# Designing a minibinder against a DUF3788 family protein

The target was a DUF3788 family protein from Phycisphaerales.

Target sequence: MTQDLTSALPWQNRWATPTLENLLAPLNPQHAEVFTELMKELEQYEDVTYEFHWYGPSWNWTLEYYFINPKAKDKKGETLGYFVPNVIGPVVCITLTDDQMEGMPMRRLNRMIREALKSAKSAVQLHWCTWTPTTNAEVVHLSDLIKRKYKMVTGEK

Starting binder: MPLTTEEKLRRAFELIPGNAAAQREVERRVERAAGDPKLAAKIDAEAERVAALTPEQLERIRSRQ

A model of the two together, with the target as the first chain:
């Protein structure tokens, strides 16, 4: 009954942190390309880094990207996005503060982005927005959202 | 009397998705509020409002969307 193919997945072993390579390897090529393209978007930004975090049985090992302000006394950083591996399809989660939500030009955002922002659950003035992108068009729209968040967290116009 | 960190976290966790990443973000947000009085006040107000909700009211909020 329990075929161990899923238990062999690198992101499901809480005792071993995955590498970027073994995070992507079990995904079908199109889903791996989605993550790769979003990672390229994030890695072009200054002062951005990533970590793997174990987030329990629902998200397993998740890749988290941060902006860390080099001038801040507190180096805790601002999360830009979560990339959650899943053989059915990659999950992308982006969080926004109330101020960031208010600053979003809703009329210019793609419908997929806008609807997720409007339906996101929130607490402590933070909104959780989640997508399962599979196409290059979706990647372009998510990259636009990430760029807008990055500009807000850095204070760029 | 100010709410404890534990009380603020408990009330926020009642509003969010039940995964560890969301909970960690709530924890980080509550920690940052220590240096941001406007944010701290808003988190306190949210926690007090959530504590006053009936189970029915809370479930309606949690099941939206």
């Amino acid at each position: 009954m329990t075929q161990d193919l899923t238990s062999a997945l690198p992101w499901q072993n809480r005792w071993a942190t995955p590498t970027l390579e073994n995070l992507l390897a079990p995904l079908n090529p199109q889903h791996a390309e989605v993550f790769t393209e979003l990672m390229k978007e994030l890695e072009q930004y200054e002062d951005v880094t990533y970590e793997f975090h174990w987030y329990g049985p629902s998200w397993n090992w998740t890749l988290e990207y941060y902006f860390i302000n080099p001038k801040a006394k507190d180096k805790k950083g601002e999360t830009l996005g979560y990339f959650v591996p899943n053989v059915i399809g990659p999950v992308v989660c982006i969080t926004l503060t109330d101020d960031q939500m208010e600053g979003m030009p809703m009329r210019r955002l793609n419908r997929m982005i806008r609807e997720a922002l409007k339906s996101a659950k929130s607490a402590v003035q933070l909104h959780w927005c989640t997508w399962t992108p599979t196409t290059n068009a979706e990647v372009v729209h998510l990259s636009d959202l990430i760029k807008r968040k990055y500009k807000m967290v850095t204070g760029e116009k | 009397m100010p709410l404890t960190t534990e009380e603020k976290l408990r009330r926020a966790f009642e509003l969010i998705p039940g995964n560890a990443a969301a909970q960690r973000e709530v924890e980080r947000r509550v920690e940052r509020a220590a240096g941001d009085p406007k944010l701290a006040a808003k988190i306190d107000a949210e926690a007090e409002r959530v504590a006053a909700l009936t189970p029915e009211q809370l479930e309606r909020i949690r099941s939206r969307q």

Every structure and binding outcome here is a computed prediction, with no affinity measurement behind it.

## The loop after helix 1 and the supporting helices

The first variant was I16M+A20R+E46F+S63D. Binder Ile16 had rested against the target's Ala123 and Trp128, and Ala20 against its Tyr55. Binder Glu46 had met target Ala123 and hydrogen-bonded to the Val124 backbone, while the binder's Ser63 had no stable partner. The combination was predicted to weaken binding, and no reliable pose emerged. Phenylalanine cannot make that side-chain hydrogen bond, which may have contributed.

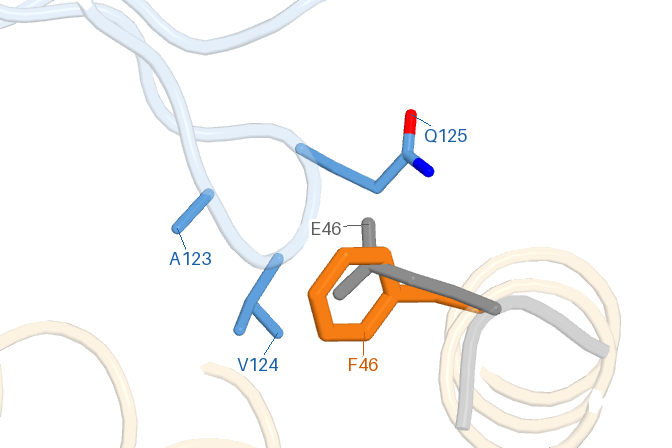
E46F beside target Ala123, Val124 and Gln125, with the old side chain gray, the new one orange and target residues blue. Each close-up shows one of several predicted models, with close polar atoms joined by dashes; the discussion ignores those that don't recur across predictions.

N19F changed a binder loop residue that had only grazed the target's Ser58 and Trp59. By the model, this variant was less likely to bind, and its placement was uncertain. An aromatic ring near tryptophan looks attractive, but the loop may have needed a small polar residue to keep its shape.

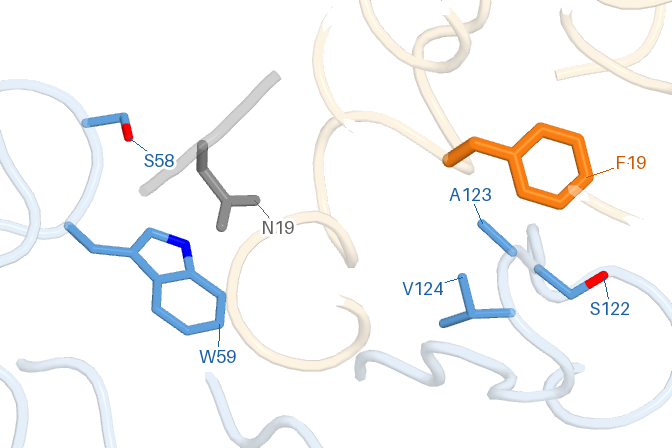
N19F laid onto the earlier pose, with target Ser58, Trp59 and Ser122 to Val124.

N19Y put tyrosine at the same spot beside target Ser58 and Trp59. It was predicted to be very harmful, again without a dependable pose. A hydroxyl did not rescue the ring, suggesting that bulk was the shared problem.

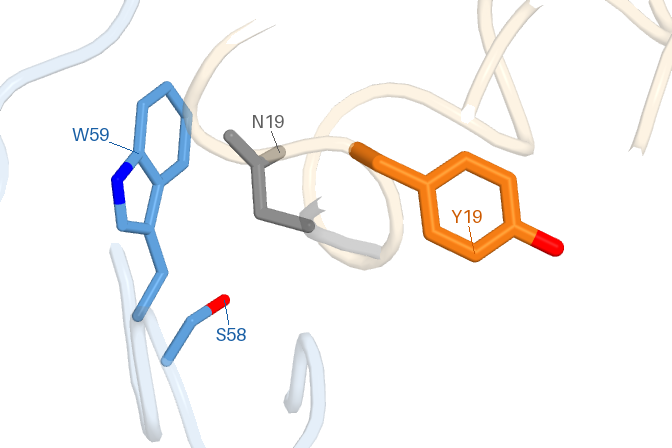
N19Y near target Ser58 and Trp59.

E46A+R62N+S63Q+R64L altered binder Glu46, with its contacts to target Ala123 and Val124, and three residues near the tail. Of those, Arg62 had made a backbone hydrogen bond to target Lys121, Arg64 had brushed that lysine, and Ser63 had been free. The variant was predicted to weaken binding and could not be placed with confidence. Losing Glu46 was again a possible cause, though never tested alone.

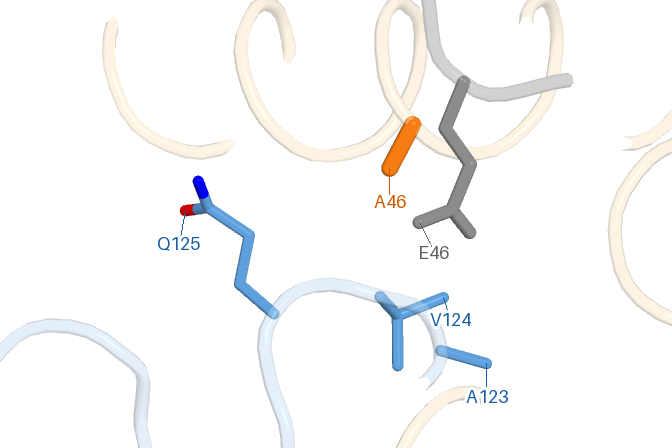
E46A overlaid on the earlier pose, near target Ala123, Val124 and Gln125.

## Helices 1 to 3 and the patch around target Val124

In I16V+P17M+A20R, the outgoing binder residues were Ile16, against target Ala123 and Trp128; Pro17, just reaching target Lys121; and Ala20, against target Tyr55. This variant was far more likely to bind, by the model, and became the best design so far.

Binder Val16 kept both partners and added target Lys121, Met17 lay against the target's Trp59 and Trp128, and Arg20 only skimmed its Tyr55. Binder Phe13 now reached target Ala123, Val124 and Leu126, while binder Arg24 left target His53 and Tyr55. Flexible, nonpolar methionine suits tryptophan faces and plausibly helped seat helix 1, but the credit belonged to all three changes together.

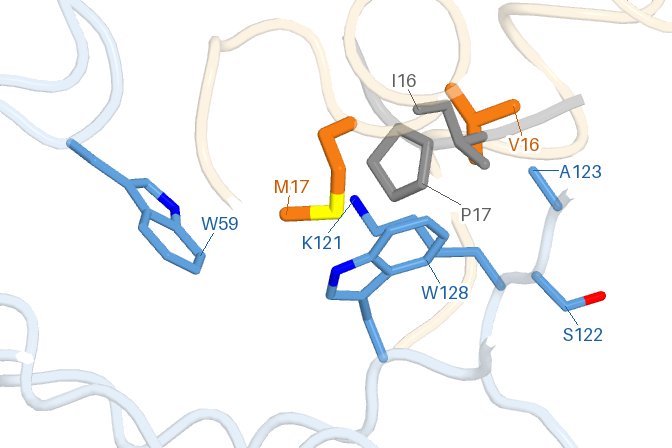
I16V and P17M with target Trp59, Lys121 to Ala123, and Trp128.

I43V removed one methyl group from a helix 3 residue that, in this design, had no lasting contact with the target. The change was predicted to weaken binding sharply. Valine made no steady contact either, but binder Phe13 and Val16 both lost target Trp128. The effect was presumably indirect, perhaps through a shift between the binder's helices.

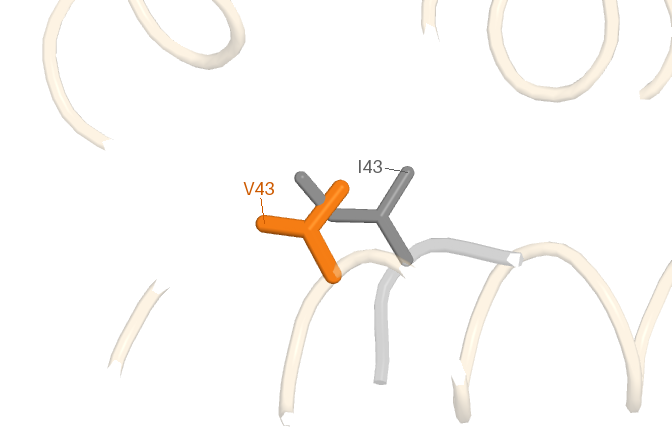
I43V, with no target residue close enough to be drawn.

Next came L9M+N19H+E25P+R29Y. Binder Leu9 had touched target Val124, and binder Arg29 both Val124 and Gln125. Binder Asn19 now lay by target Tyr55 and Trp59 and hydrogen-bonded to Ser58, while binder Glu25 hydrogen-bonded to target Thr79, Tyr82 and Thr95. The set was predicted to be strongly harmful.

Binder Met9 retained target Val124, His19 met the target's Trp59 and Trp128, and Tyr29 its Thr97 and Gln125. Binder Pro25 touched target Thr79 and Leu126 but made none of the glutamate's hydrogen bonds. Since proline also strains helices, it was the likeliest culprit.

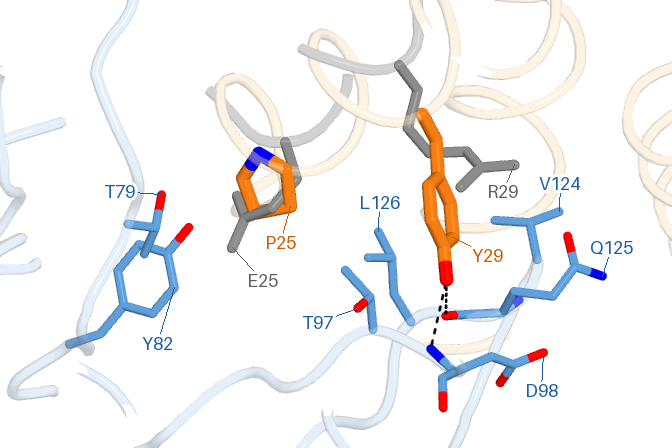
E25P and R29Y among target Thr79, Tyr82, Thr97, Asp98 and Val124 to Leu126.

R24K+E27R+R62L replaced binder Arg24, which had formed salt bridges with target Glu51 and Glu64 and a hydrogen bond to the Lys76 backbone. Binder Glu27 had leaned on that lysine, and binder Arg62 had its backbone bond to target Lys121. By the model, binding became much less likely, and the pose was unresolved. Lysine may not span as many partners as arginine, and a positive residue 27 could repel target Lys76.

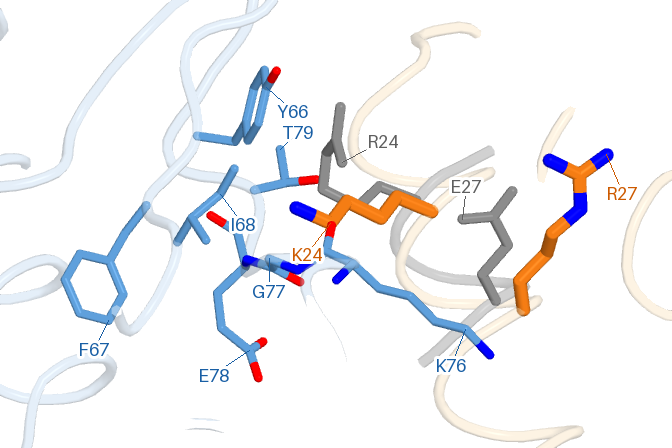
R24K and E27R laid onto the earlier pose, with target Tyr66 to Ile68 and Lys76 to Thr79.

F13Y added a hydroxyl to the binder ring nestled among target Ala123, Val124, Leu126 and Trp128. It was predicted to strengthen binding greatly and was carried forward as the best design so far.

Tyrosine kept the last three partners and hydrogen-bonded to the target's Val124 backbone. New hydrogen bonds also ran from binder Arg29 to target Gln125 and from binder Arg64 to the target's Lys118 backbone. This single change made a clean case: the hydroxyl probably anchored the ring by satisfying a backbone group at the edge of a nonpolar patch.

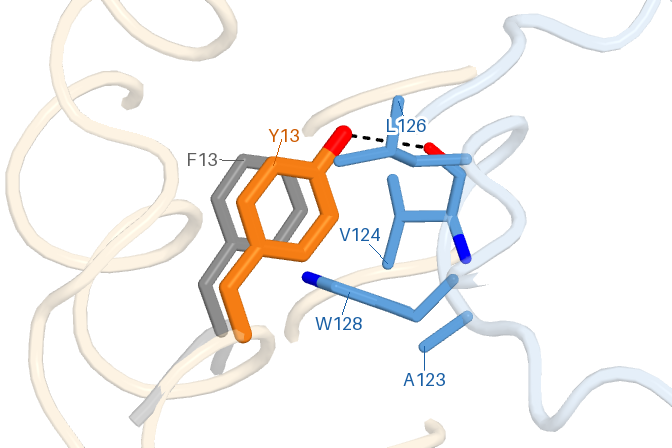
F13Y against target Ala123, Val124, Leu126 and Trp128.

## The loop, helix 2 and the tail

In N19P+A22N+Q65R, binder Asn19 had been bonded to target Ser58 and resting on Trp59. Binder Ala22 had a backbone hydrogen bond to target Tyr82, and binder Gln65 a bond to the target's Thr130 backbone. The variant was predicted to be severely harmful and gave no trustworthy pose. Proline removes the side-chain amide and restricts the backbone, so position 19 was a reasonable suspect.

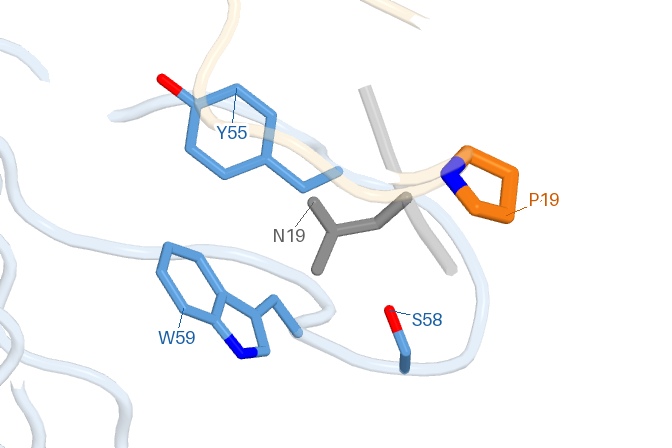
N19P overlaid on the earlier pose, beside target Tyr55, Ser58 and Trp59.

V16W+R20V+R24N changed binder Val16, tucked against target Lys121, Ala123 and Trp128; Arg20, at the fringe of target Tyr55; and Arg24, paired with target Glu51 and Glu64. It was far less likely to bind, by the model, with no clear placement. Short, neutral asparagine cannot make those salt bridges, and tryptophan may have crowded position 16.

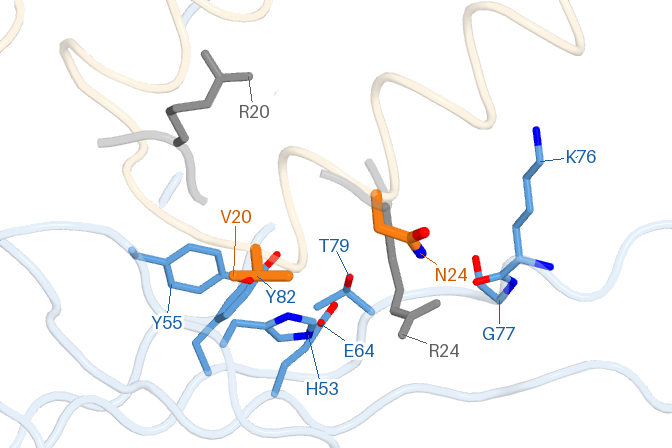
R24N and R20V laid onto the earlier pose, with target His53, Tyr55, Glu64 and Lys76 among those drawn.

Before A22D+K42R+R64E, binder Ala22 had its backbone bond to target Tyr82, and binder Lys42 touched target Gln125. Binder Arg64 reached the target's Lys121 and Lys118 backbone. These changes were predicted to weaken binding substantially and left the pose in doubt. An aspartate at 22 would sit near the target's Glu64, so repulsion was one possibility.

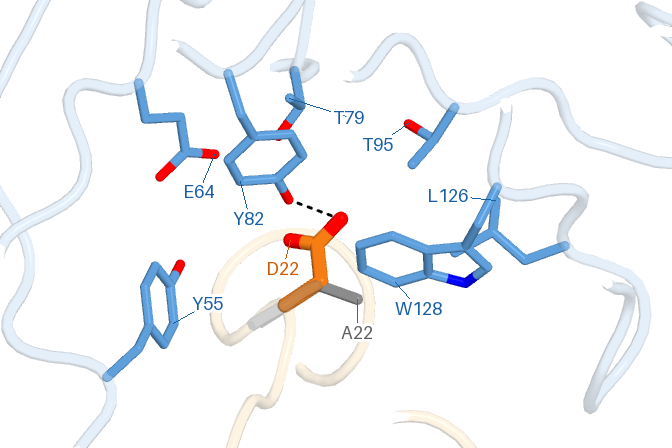
A22D near target Tyr55, Glu64, Thr79, Tyr82, Thr95, Leu126 and Trp128.

V16A+R29K+R32H trimmed binder Val16 where it met target Lys121, Ala123 and Trp128. It also replaced binder Arg29, hydrogen-bonded to target Gln125, and Arg32, salt-bridged to target Glu78. The result was predicted to be highly harmful, without a reliable complex. Alanine offers less nonpolar surface and histidine is mostly uncharged, so both packing and charge pairing may have suffered.

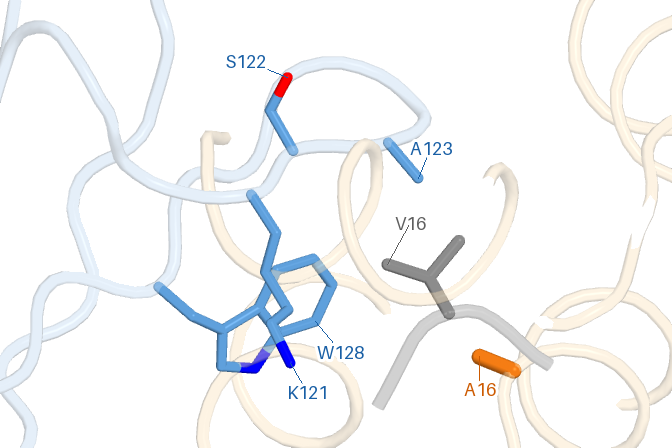
V16A overlaid on the earlier pose, with target Lys121 to Ala123 and Trp128.

Q65R, now alone, changed the binder's terminal residue, which had bonded to the target's Thr130 backbone. It was predicted to be harmless, but offered no clear gain and was not kept. Arginine instead lay against target Ala116 and Ser119, with a backbone-to-backbone hydrogen bond to the serine. The tail apparently traded one foothold for a comparable one.

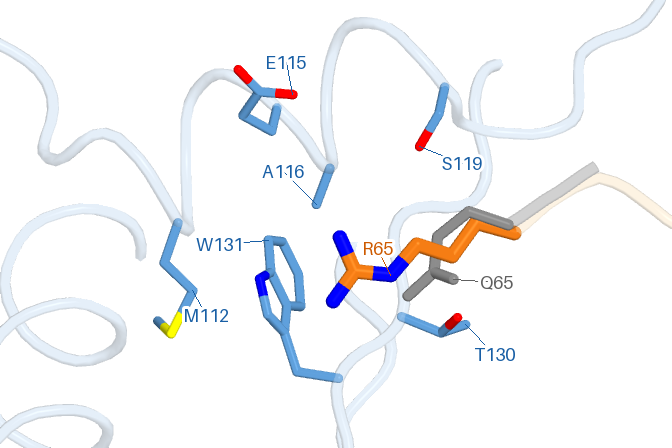
Q65R with target Met112, Glu115, Ala116, Ser119, Thr130 and Trp131.

## Helix 3 and the target's polar sheet

A41R placed a long, charged side chain at a helix 3 position with no regular target partner. The model made this variant much less likely to bind and could not settle on a pose. The contacts did not explain why.

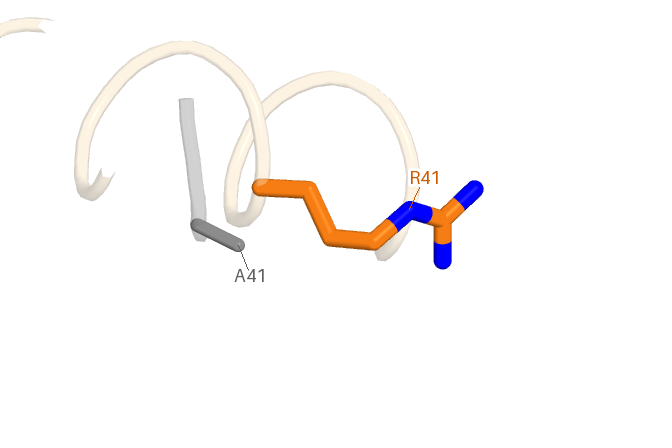
A41R laid onto the earlier pose, with no target residue near enough to draw.

A22N+R29I+I43V+E59R changed binder Ala22, backbone-bonded to target Tyr82, and Arg29, bonded to target Gln125. Binder Ile43 had been lightly touching target Val124 and Gln125, and binder Glu59 had no steady partner. The combination was predicted to be helpful and became the best design so far.

Binder Asn22 hydrogen-bonded to target Tyr55 and Glu64 and lay against Tyr82. Binder Ile29 stayed on target Gln125, Val43 met target Val124, and Arg59 remained free. A neutral amide can donate to a carboxylate that would repel aspartate, which may explain part of the gain. Yet A22N had appeared in an unfavorable combination and I43V had fared badly alone, so context evidently mattered.

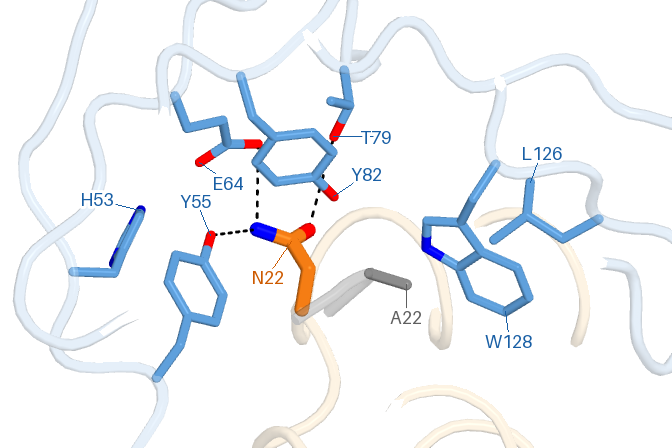
A22N among target His53, Tyr55, Glu64, Thr79, Tyr82, Leu126 and Trp128.

N22D+E25K+R32Y replaced that asparagine, along with binder Glu25, hydrogen-bonded to target Tyr82 and Thr95, and binder Arg32, now salt-bridged to target Asp99. It was predicted to weaken binding greatly, and no convincing pose remained. Aspartate would again approach target Glu64, lysine cannot accept hydrogen bonds as glutamate does, and tyrosine forms no salt bridge. Any of these could have been responsible.

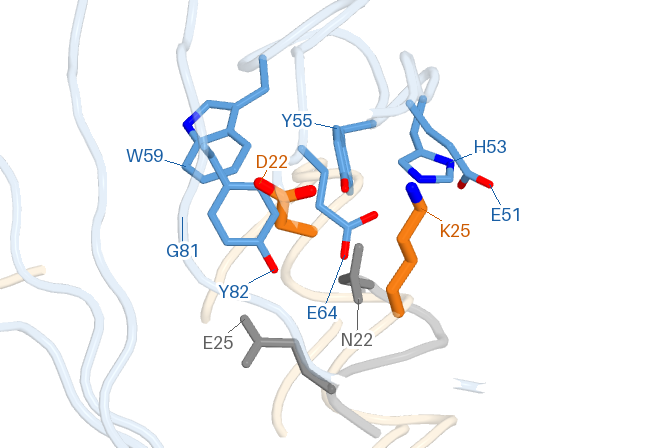
E25K and N22D overlaid on the earlier pose, with target Glu51, Tyr55, Glu64 and Tyr82 among those drawn.

Y13F+N19D+R20G+Q65R involved binder Tyr13 and Gln65, bonded to the backbones of target Val124 and Thr130 respectively. Binder Asn19 now hydrogen-bonded to the target's Trp59 backbone, and binder Arg20 lay along target Trp54 and Tyr55. The variant was predicted to be markedly harmful.

Binder Phe13 kept the packing but lost the hydrogen bond. Binder Asp19 moved to target Pro57, Gly20 hardly reached target Tyr55, and Arg65 only brushed target Lys121. The loss fitted the earlier benefit of the hydroxyl, although the loop's weaker hold probably contributed.

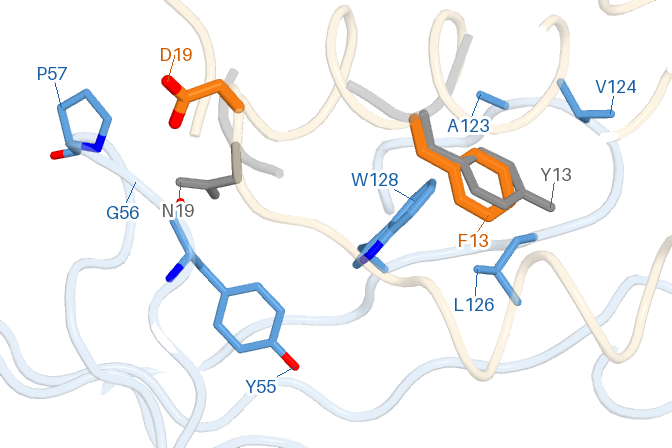
Y13F and N19D with target Tyr55 to Pro57, Ala123, Val124, Leu126 and Trp128.

N19D+N22F+R24Q exchanged three polar binder residues: Asn19, at target Tyr55 and Trp59; Asn22, bonded to target Tyr55 and Glu64; and Arg24, bridging target Glu51 and Glu64. Binding was far less likely, by the model.

Binder Asp19 bonded to target Ser58, Phe22 turned to the target's Trp59 and Trp128, and Gln24 merely grazed its His53 and Tyr55. The new aromatic contacts apparently could not repay the lost polar network.

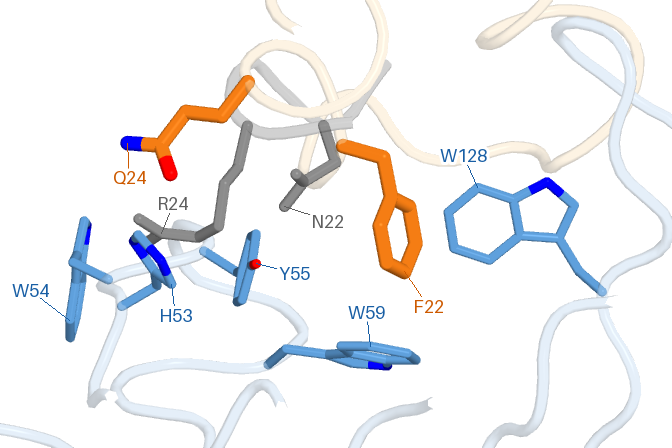
R24Q and N22F, with the old binder laid onto the new pose, near target His53 to Tyr55, Trp59 and Trp128.

## What the target wants

The best design overall carried F13Y+I16V+P17M+A20R+A22N+R29I+I43V+E59R. It had a confidently modelled interface and was predicted to bind far better than the start.

Final binder: MPLTTEEKLRRAYELVMGNRANQREVERIVERAAGDPKLAAKVDAEAERVAALTPEQLRRIRSRQ

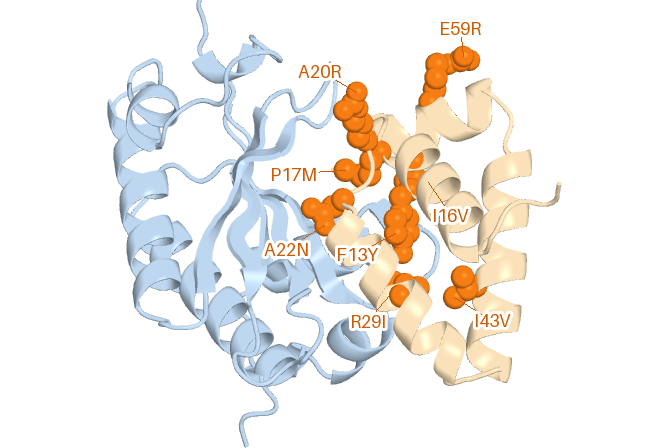
The final complex, target pale blue and binder pale orange, with side chains that differ from the start as orange spheres.

The predictions favored a nonpolar face on helix 1, with Leu9, Tyr13, Val16 and Met17 covering the target's Ala123, Val124, Leu126, Trp128 and Trp59. The clearest preference was tyrosine at 13, combining ring packing with a hydrogen bond to the target backbone.

Along the loop and helix 2, they favored matched polar groups. Asparagine suited binder positions 19, beside target Trp59, and 22, beside target Tyr55 and Glu64. Binder Arg24 paired with target Glu51 and Glu64, binder Glu25 bonded to target Tyr82 and Thr95, and binder Arg32 found an acidic partner. Most of this evidence came from combined changes.

The predictions argued against aromatic rings at binder position 19 and arginine at 41 and, less directly, against aspartate at 19 or 22, proline at 25, or replacing Arg24. The terminal residue accepted glutamine or arginine, whereas helix 3 was sensitive even where it had no steady contact with the target.